# Designing a minibinder against MjaVIP

The target is the putative type II restriction enzyme MjaVIP (mjaVIRP) from Methanocaldococcus jannaschii.

Target sequence: MLHFGGFIMEINHISKILEKEREEYIRNKVEEYLKQGFSKDDAVNKANQSWRTYIGHRIQDVIYNLLKKFLKDSGLKVTTDKALNNRNLPEELDKVKRLIAINYGEYLFLPDADVIVYKVENNDIKIIAIISVKNSFRERRFETTYWKLKLKESPVTSHIKVFLATPDKDNEISYKCPNGKPKKMRIILEYELDGIYFLKEDFEETEKAKHFGKIVEDIIEISKKL

Starting binder sequence: SDLEKRAEMLIEFAEYLIRLAEELLEEGRPKFAIEWLKFAVRFLQLALELARKNNLDELAERIEKLIERAKELIERAEKIKES

Predicted complex (target, then binder):
């Protein structure tokens, strides 16, 4: 079992590291876009969009590699929605893709899950959890709850745990309203999801709202019950 | 042993972070690489603490070498940042 105190403290630094580079990244991107002939305002808007894409991919990659390393000895495997969208899927990943697909009549769509945890037992695949990674909630604030609700509609996918991992960059769900009550978005997300895992220290812990470093233990415990 | 497996998980994640930093250095991003290297050293220090408390001498020596490598990369990155 991991020594969670030291691990939890260290893992929360991911968002701090990423934020330290934001100003330089945006400045360099603005210069790049200005050289391409964009106006100042367009260059700034494009640079901010570029940063949001960059930081989102970086956080996802770090979380993917963390989970892959720390879940391996528990017999748990980790993949990504990006990997599942590749054209030449190995048989195992093709099965994972089919097991999480959502049926819309004649069409099948993957939930917008960034990281997928599964196990293989007796040549059968069981999806344990999907983790959605959100840096902020300015757009698509309830996308993760939508996928949770869709997965619950089928007995084949209803067991799949849906987690949100977030630095909550703009304090949209970690901070309370001035009257001391949780914000509406926090209440809804915490009620509907199986867990919210914060990549920051400044939030109120609850049964479902935890430090990100606790996600490894939680996934392992869930897998034992399936 | 369980203790050895826990230390190995920390080491493997730190090695990923070091590789991430090396890629950033190749991209001309030394300031960013330094932060990831410092982060990697923190995980290696956790692994070293675990190894020492449990008398895993060969593992501790391996971790110490990785820390030295990461610190050498930090020094290199600092030079690149200043030029």
């Amino acid at each position: 079992m991991l020594h969670f105190g030291g691990f939890i403290m260290e893992i929360n630094h991911i968002s701090k590291i990423l934020e330290k580079e934001r100003e330089e990244y945006i400045r360099n991107k603005v210069e790049e876009y200005l050289k391409q002939g964009f106006s100042k305002d367009d260059a700034v808007n494009k640079a901010n969009q570029s940063w949001r894409t960059y930081i989102g991919h970086r956080i996802q990659d770090v979380i993917y590699n963390l989970l892959k390393k720390f879940l391996k000895d528990s017999g748990l495997k980790v993949t990504t929605d990006k990997a599942l969208n590749n054209r030449n899927l190995p048989e195992e990943l093709d099965k994972v893709k089919r097991l999480i697909a959502i049926n819309y009549g004649e069409y099948l769509f993957l939930p917008d899950a960034d990281v997928i945890v599964y196990k293989v037992e007796n040549n059968d695949i069981k999806i344990i959890a999907i983790i959605s990674v959100k840096n902020s909630f300015r757009e698509r604030r309830f996308e993760t709850t939508y996928w949770k609700l869709k997965l619950k509609e089928s007995p084949v996918t209803s067991h799949i745990k849906v987690f949100l991992a977030t630095p909550d960059k703009d304090n949209e769900i970690s901070y309370k309203c001035p009257n001391g009550k949780p914000k509406k978005m926090r209440i809804i997300l915490e009620y509907e999801l199986d867990g919210i895992y914060f990549l920051k220290e400044d939030f109120e812990e609850t049964e479902k709202a935890k430090h990100f470093g606790k996600i490894v233990e939680d996934i392992i415990e869930i897998s034992k019950k399936l | 042993s369980d203790l050895e497996k826990r230390a190995e998980m920390l080491i493997e994640f730190a090695e990923y972070l070091i590789r991430l930093a090396e890629e950033l250095l190749e991209e001309g991003r030394p300031k960013f690489a330094i932060e990831w290297l410092k982060f990697a050293v923190r995980f290696l220090q956790l692994a070293l603490e675990l190894a020492r408390k449990n008398n895993l001498d060969e593992l501790a020596e391996r971790i110490e070498k990785l820390i030295e490598r990461a610190k050498e990369l930090i020094e290199r990155a600092e030079k690149i940042k200043e030029s």

Every structure and binding outcome here comes from computation, and nothing has been measured.

## The two binder helices

Step 1. The complex with the binder bearing L10->F + F39->M is predicted to be about as tight as with the starting design, which remains the current lead. On helix 1, F10 keeps the leucine's contact with target F70 and also reaches target F7. On helix 2, M39 stays against target I14 and I17 but gives up target E10 and H13. The gain and loss may cancel, or neither may matter much.

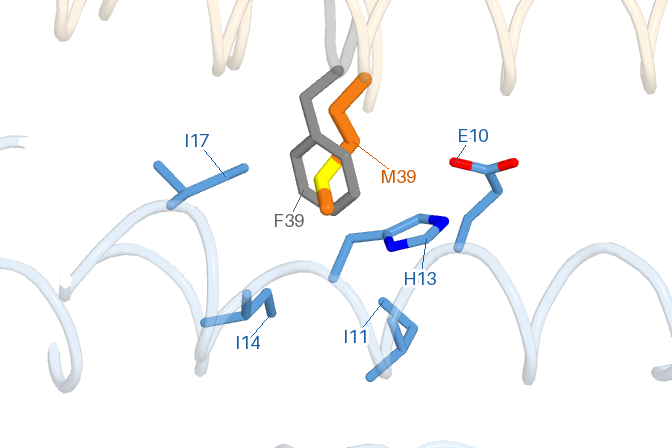
F39->M beside target E10, H13, I14 and I17, with the old side chain gray, the new one orange and target residues blue. In every panel, a dashed line is a polar contact in that particular model; the description keeps to bonds found in a majority of the models.

Step 2. For K5->H + E12->D + Y16->H + E35->I, the predicted binding verdict is strongly unfavorable. The binder can no longer be placed reliably, so we have only the old contacts to read. Binder E12 and E35 form salt bridges with target K72 and K20, respectively, while binder K5 just grazes target D73. Binder Y16 hydrogen-bonds to target D61 and lies against target V62 and N65. Shortening that ring while removing the charge at 35 could weaken both helices' hold, but the blame cannot be divided.

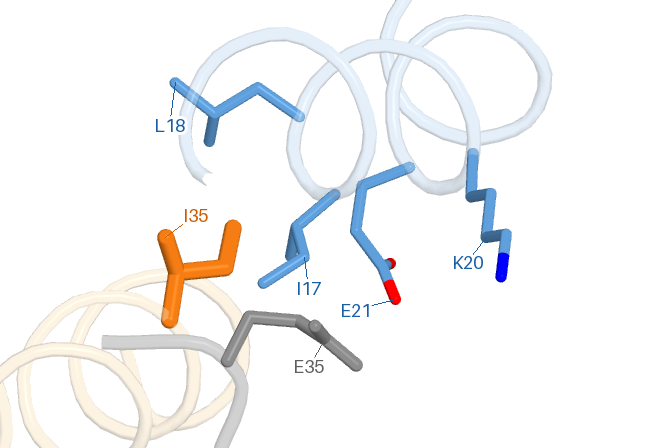
E35->I with target I17, L18, K20 and E21.

Step 3. If M9->I + F39->M is built into the binder, the target is expected to find it a slightly looser partner. M39 again loses target E10 and H13. Binder M9 spans target F70 and D73, whereas the shorter, branched isoleucine reaches only F70. The difference from step 1 could reflect that shorter reach or the absence of binder F10.

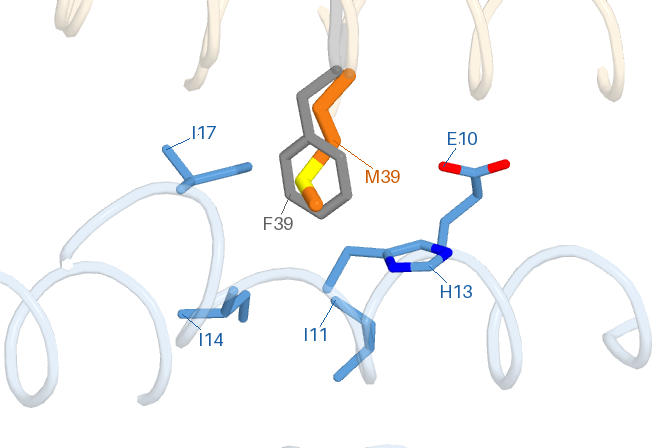
F39->M among target E10, I11, H13, I14 and I17.

Step 4. With M9->Q + K31->Y + F39->L + L46->M present, the binder's hold is predicted to tighten, and this design becomes the current lead. Binder Q9 still rests on target F70, but its amide adds hydrogen bonds to that residue's backbone and to target D73. Binder M46 extends the leucine's contact with target G6 to target F7.

There are losses too. Binder Y31 gives up the salt bridge to target E24 and finds no stable partner. The smaller L39 keeps target E10 and I17 but leaves target H13 and I14, and binder W36 now picks up I14. The new hydrogen bonds and the methionine's reach are plausible sources of the gain, though no substitution is tested alone.

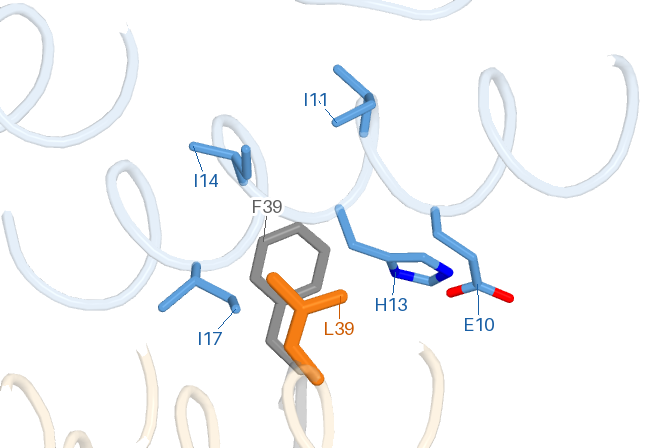
F39->L facing target E10, I11, H13, I14 and I17.

## Binder position 39 and the target's N-terminal helix

Step 5. The complex carrying L39->K + L50->I is predicted to be far looser than that of the current lead. No trustworthy binding arrangement emerges. In the lead, binder L39 sits against target E10 and I17, while binder L50 only brushes target L2. A lysine might seem a good match for target E10, but it would also bring a charge against the nonpolar surface around I17. The cost of stripping water from that charge is a reasonable suspect, although the branched isoleucine could also disturb helix 2.

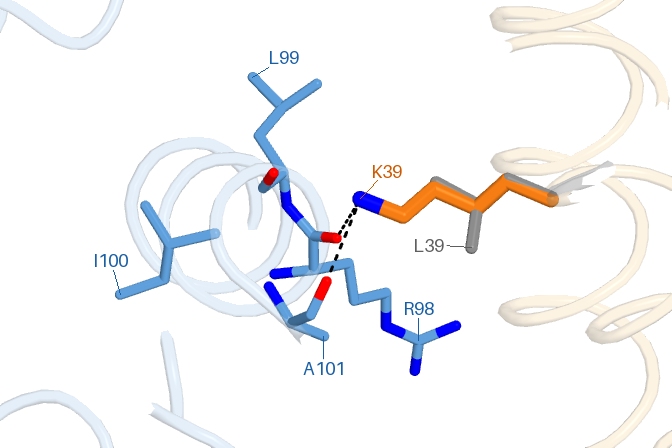
L39->K, with the old binder superimposed on the new pose and target R98, L99, I100 and A101 drawn.

Step 6. Looking at L3->M + L39->S, the computed verdict on binding is roughly neutral, and neither substitution is kept. Binder S39 trades the leucine's packing against target E10 and I17 for a hydrogen bond to E10. Binder M3 touches target M1, where L3 has no lasting contact. Position 39 apparently need not be large or hydrophobic, though the methionine could be masking a cost.

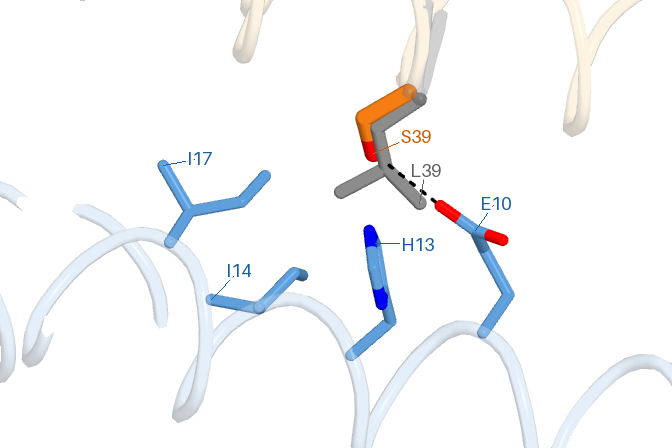
L39->S beside target E10, H13, I14 and I17.

## Around the binder's loop and along helix 2

Step 7. Given E27->L + Y31->K, the target is expected to find the binder a slightly tighter partner, and both substitutions enter the current lead. The restored K31 makes a marginal approach to target E24, which the tyrosine does not engage. Binder position 27, near the end of helix 1, has no persistent target contact as either glutamate or leucine. The contacts explain little here. Both substitutions make this end of the binder more positive, which may suit the acidic target residues E21 and E24.

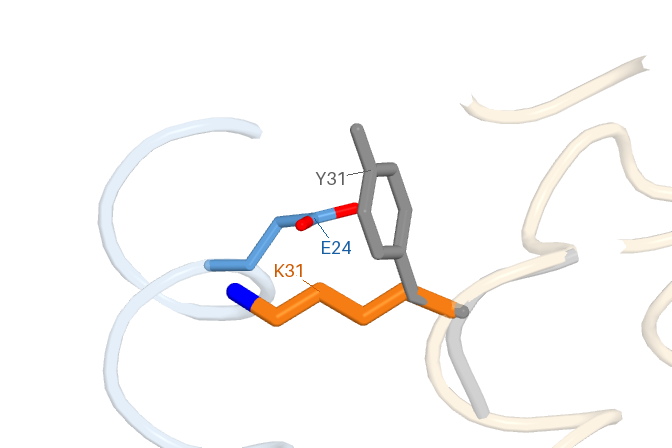
Y31->K with target E24.

Step 8. Once L27->E + F43->W is introduced, the binder's modelled hold loosens. Binder F43 lies against target F7, E10 and I11, and tryptophan keeps all of these while adding target L66 and F70. Meanwhile, binder F13 loses target F70 and binder M46 loses target G6, so the larger ring may be displacing its neighbors. The returning charge at 27 could also be responsible, although it still makes no steady contact.

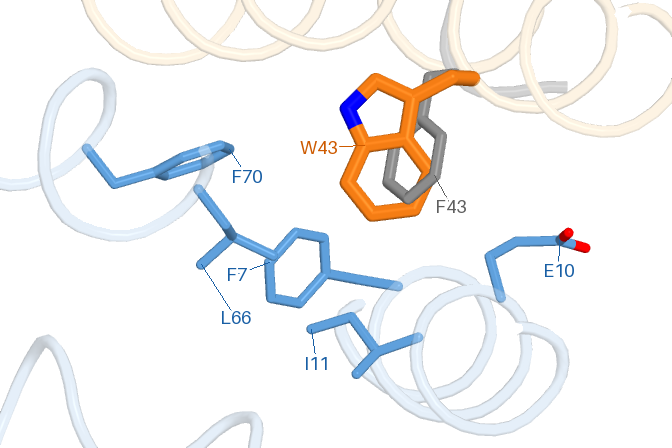
F43->W among target F7, E10, I11, L66 and F70.

## Helix 1 against target K69, K72 and D73

Step 9. The complex bearing E12->D is predicted to be about as tight as that of the current lead, which stays in place. Aspartate preserves both the packing against target K69 and the salt bridge to target K72, presumably because those flexible lysines can follow a shorter acid. This suggests that E12->D alone does not account for the large loss in step 2.

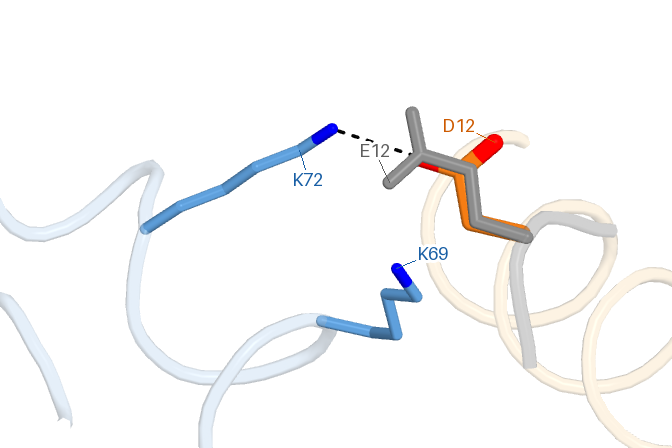
E12->D beside target K69 and K72.

Step 10. For K5->Y + L27->E, the predicted effect on binding is unfavorable. Binder Y5 leans on target D73 as the lysine does, but without a complementary charge, and binder E27 again has no stable partner. The direct contacts give no clear reason for the loss. This step and step 8 share L27->E, which casts suspicion on it without isolating it.

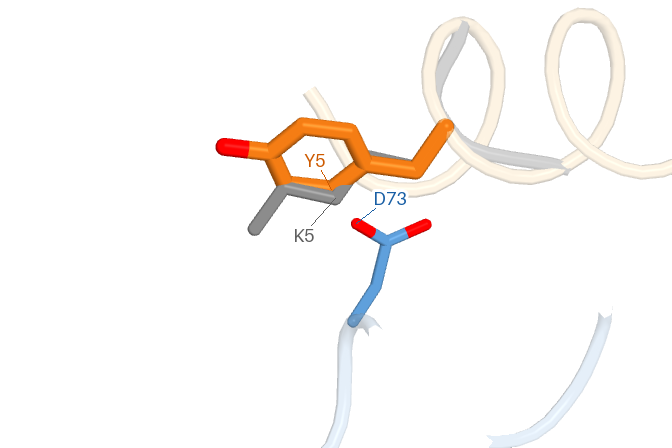
K5->Y next to target D73.

## The end of helix 1 and target E21, Y54 and R58

Step 11. If L24->Y is engineered into the binder, the target is predicted to find it a slightly tighter partner, and it becomes the current lead. Binder L24 only skims target E21, Y54 and R58. Tyrosine is long enough to hydrogen-bond with each and to pack against E21 and R58. Nearby, binder R29 gains a salt bridge to target E24. This modest gain belongs to a single substitution, probably because a ring tipped with a hydroxyl suits this polar patch better than a short hydrocarbon.

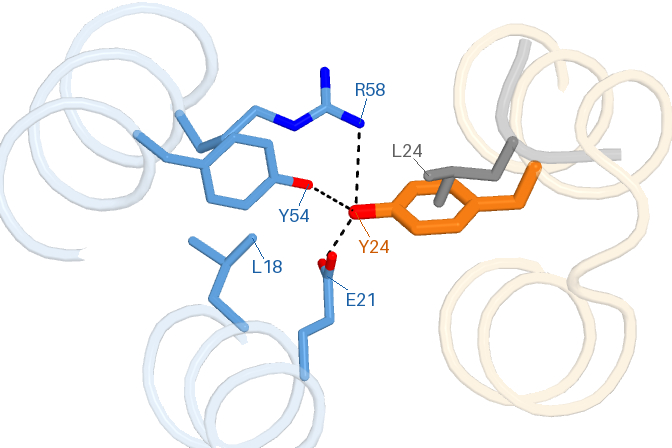
L24->Y with target L18, E21, Y54 and R58.

Step 12. With Q9->K + Y24->L + L27->E in place, the binder's hold is expected to loosen. Binder K9 stays on target F70 and forms a salt bridge with target D73, but loses the glutamine's hydrogen bonds, including the one to the backbone. The tyrosine's network disappears too, as does the bridge from binder R29 to target E24. The new salt bridge evidently does not offset everything else, though the reversions at 24 and 27 prevent us from judging lysine by itself.

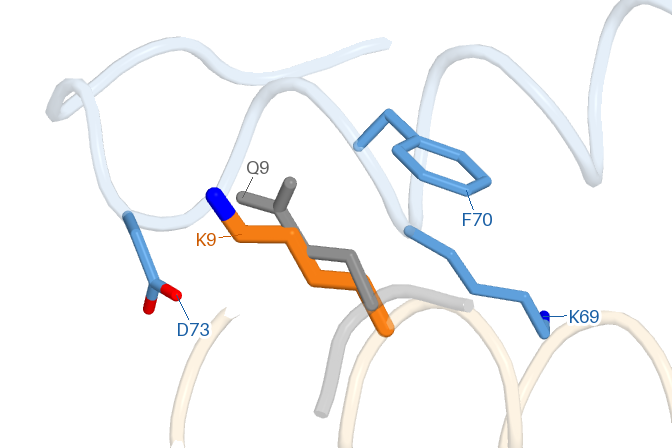
Q9->K beside target K69, F70 and D73.

Step 13. The complex formed with L17->V + Y24->L + L27->E is computed to be looser than with the current lead. Binder positions 17 and 27 make no sustained target contact before or after, and L24 only grazes target Y54 and R58 where tyrosine forms hydrogen bonds. Valine is a poorer helix former than leucine and may add a cost, but the reversions shared with step 12 offer the simpler explanation.

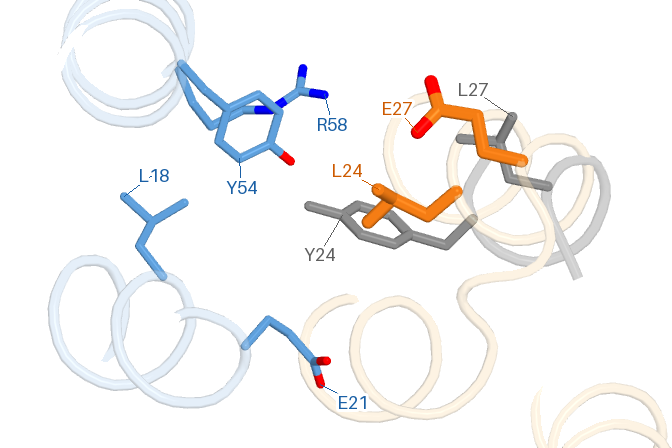
Y24->L + L27->E with target L18, E21, Y54 and R58.

Step 14. Turning to Y24->L + L27->D + K31->R, the predicted binding verdict is slightly unfavorable, so the lead is unchanged. The tyrosine's hydrogen bonds are lost again, binder D27 finds no steady partner, and binder R31 only brushes target E24 where the lysine forms a salt bridge. Binder R29 gains a hydrogen bond to target Y54, but loses target E24 and approaches the like charge of target R58. These contacts do not readily explain why the penalty is milder than in steps 12 and 13.

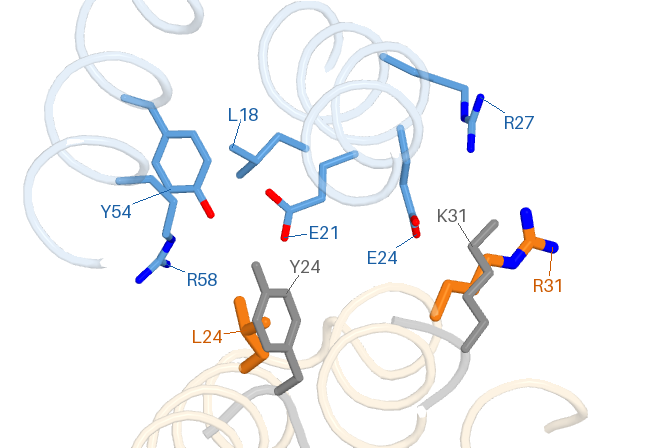
Y24->L + K31->R with target L18, E21, E24, R27, Y54 and R58.

## The whole interface

The best design is the one from step 11, predicted to bind far better than the start and with a confidently modelled interface. It carries M9->Q + L24->Y + E27->L + F39->L + L46->M, with position 31 back at its original lysine.

Final binder sequence: SDLEKRAEQLIEFAEYLIRLAEEYLELGRPKFAIEWLKLAVRFLQMALELARKNNLDELAERIEKLIERAKELIERAEKIKES

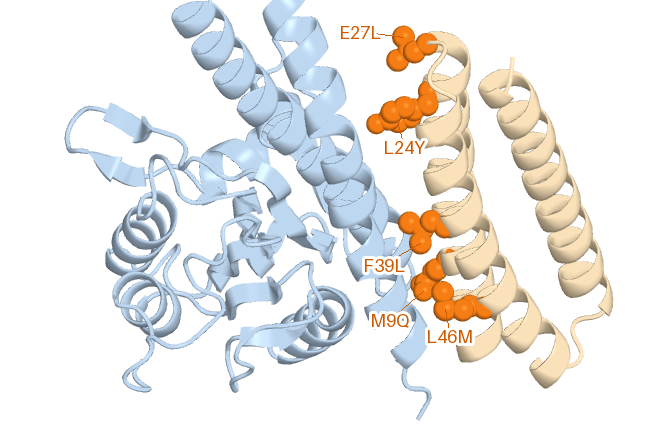
The final complex, with the target pale blue, the binder pale orange and the side chains that differ from the start as orange spheres.

The predictions favor a hydrophobic center with well-matched polar edges. On helix 1, binder L10, F13 and Y16 cover target F7, V62, N65, L66 and F70. On helix 2, binder W36, L39, F43 and M46 follow the target helix from G6 to L18, and binder F32 continues onto target K20, E21 and E24. Position 39 appears to accept uncharged side chains of several sizes.

At the edges, the favored designs have hydrogen-bonding side chains with enough reach: glutamine at 9 for target F70 and D73, and tyrosine at 24 for target E21, Y54 and R58. Only the tyrosine's benefit is shown in isolation. Charges pair up around them, with either acid at binder 12 for target K72, binder E35 for target K20, binder R42 for target E10, and binder R29 and K31 for the target's E21 and E24 patch. Leucine appears preferable to an acid at binder 27, despite making no steady contact.

The predictions argue against lysine at binder 39, tryptophan at 43, and giving up Y16 and E35 together, though each of these warnings comes from a step with other substitutions present.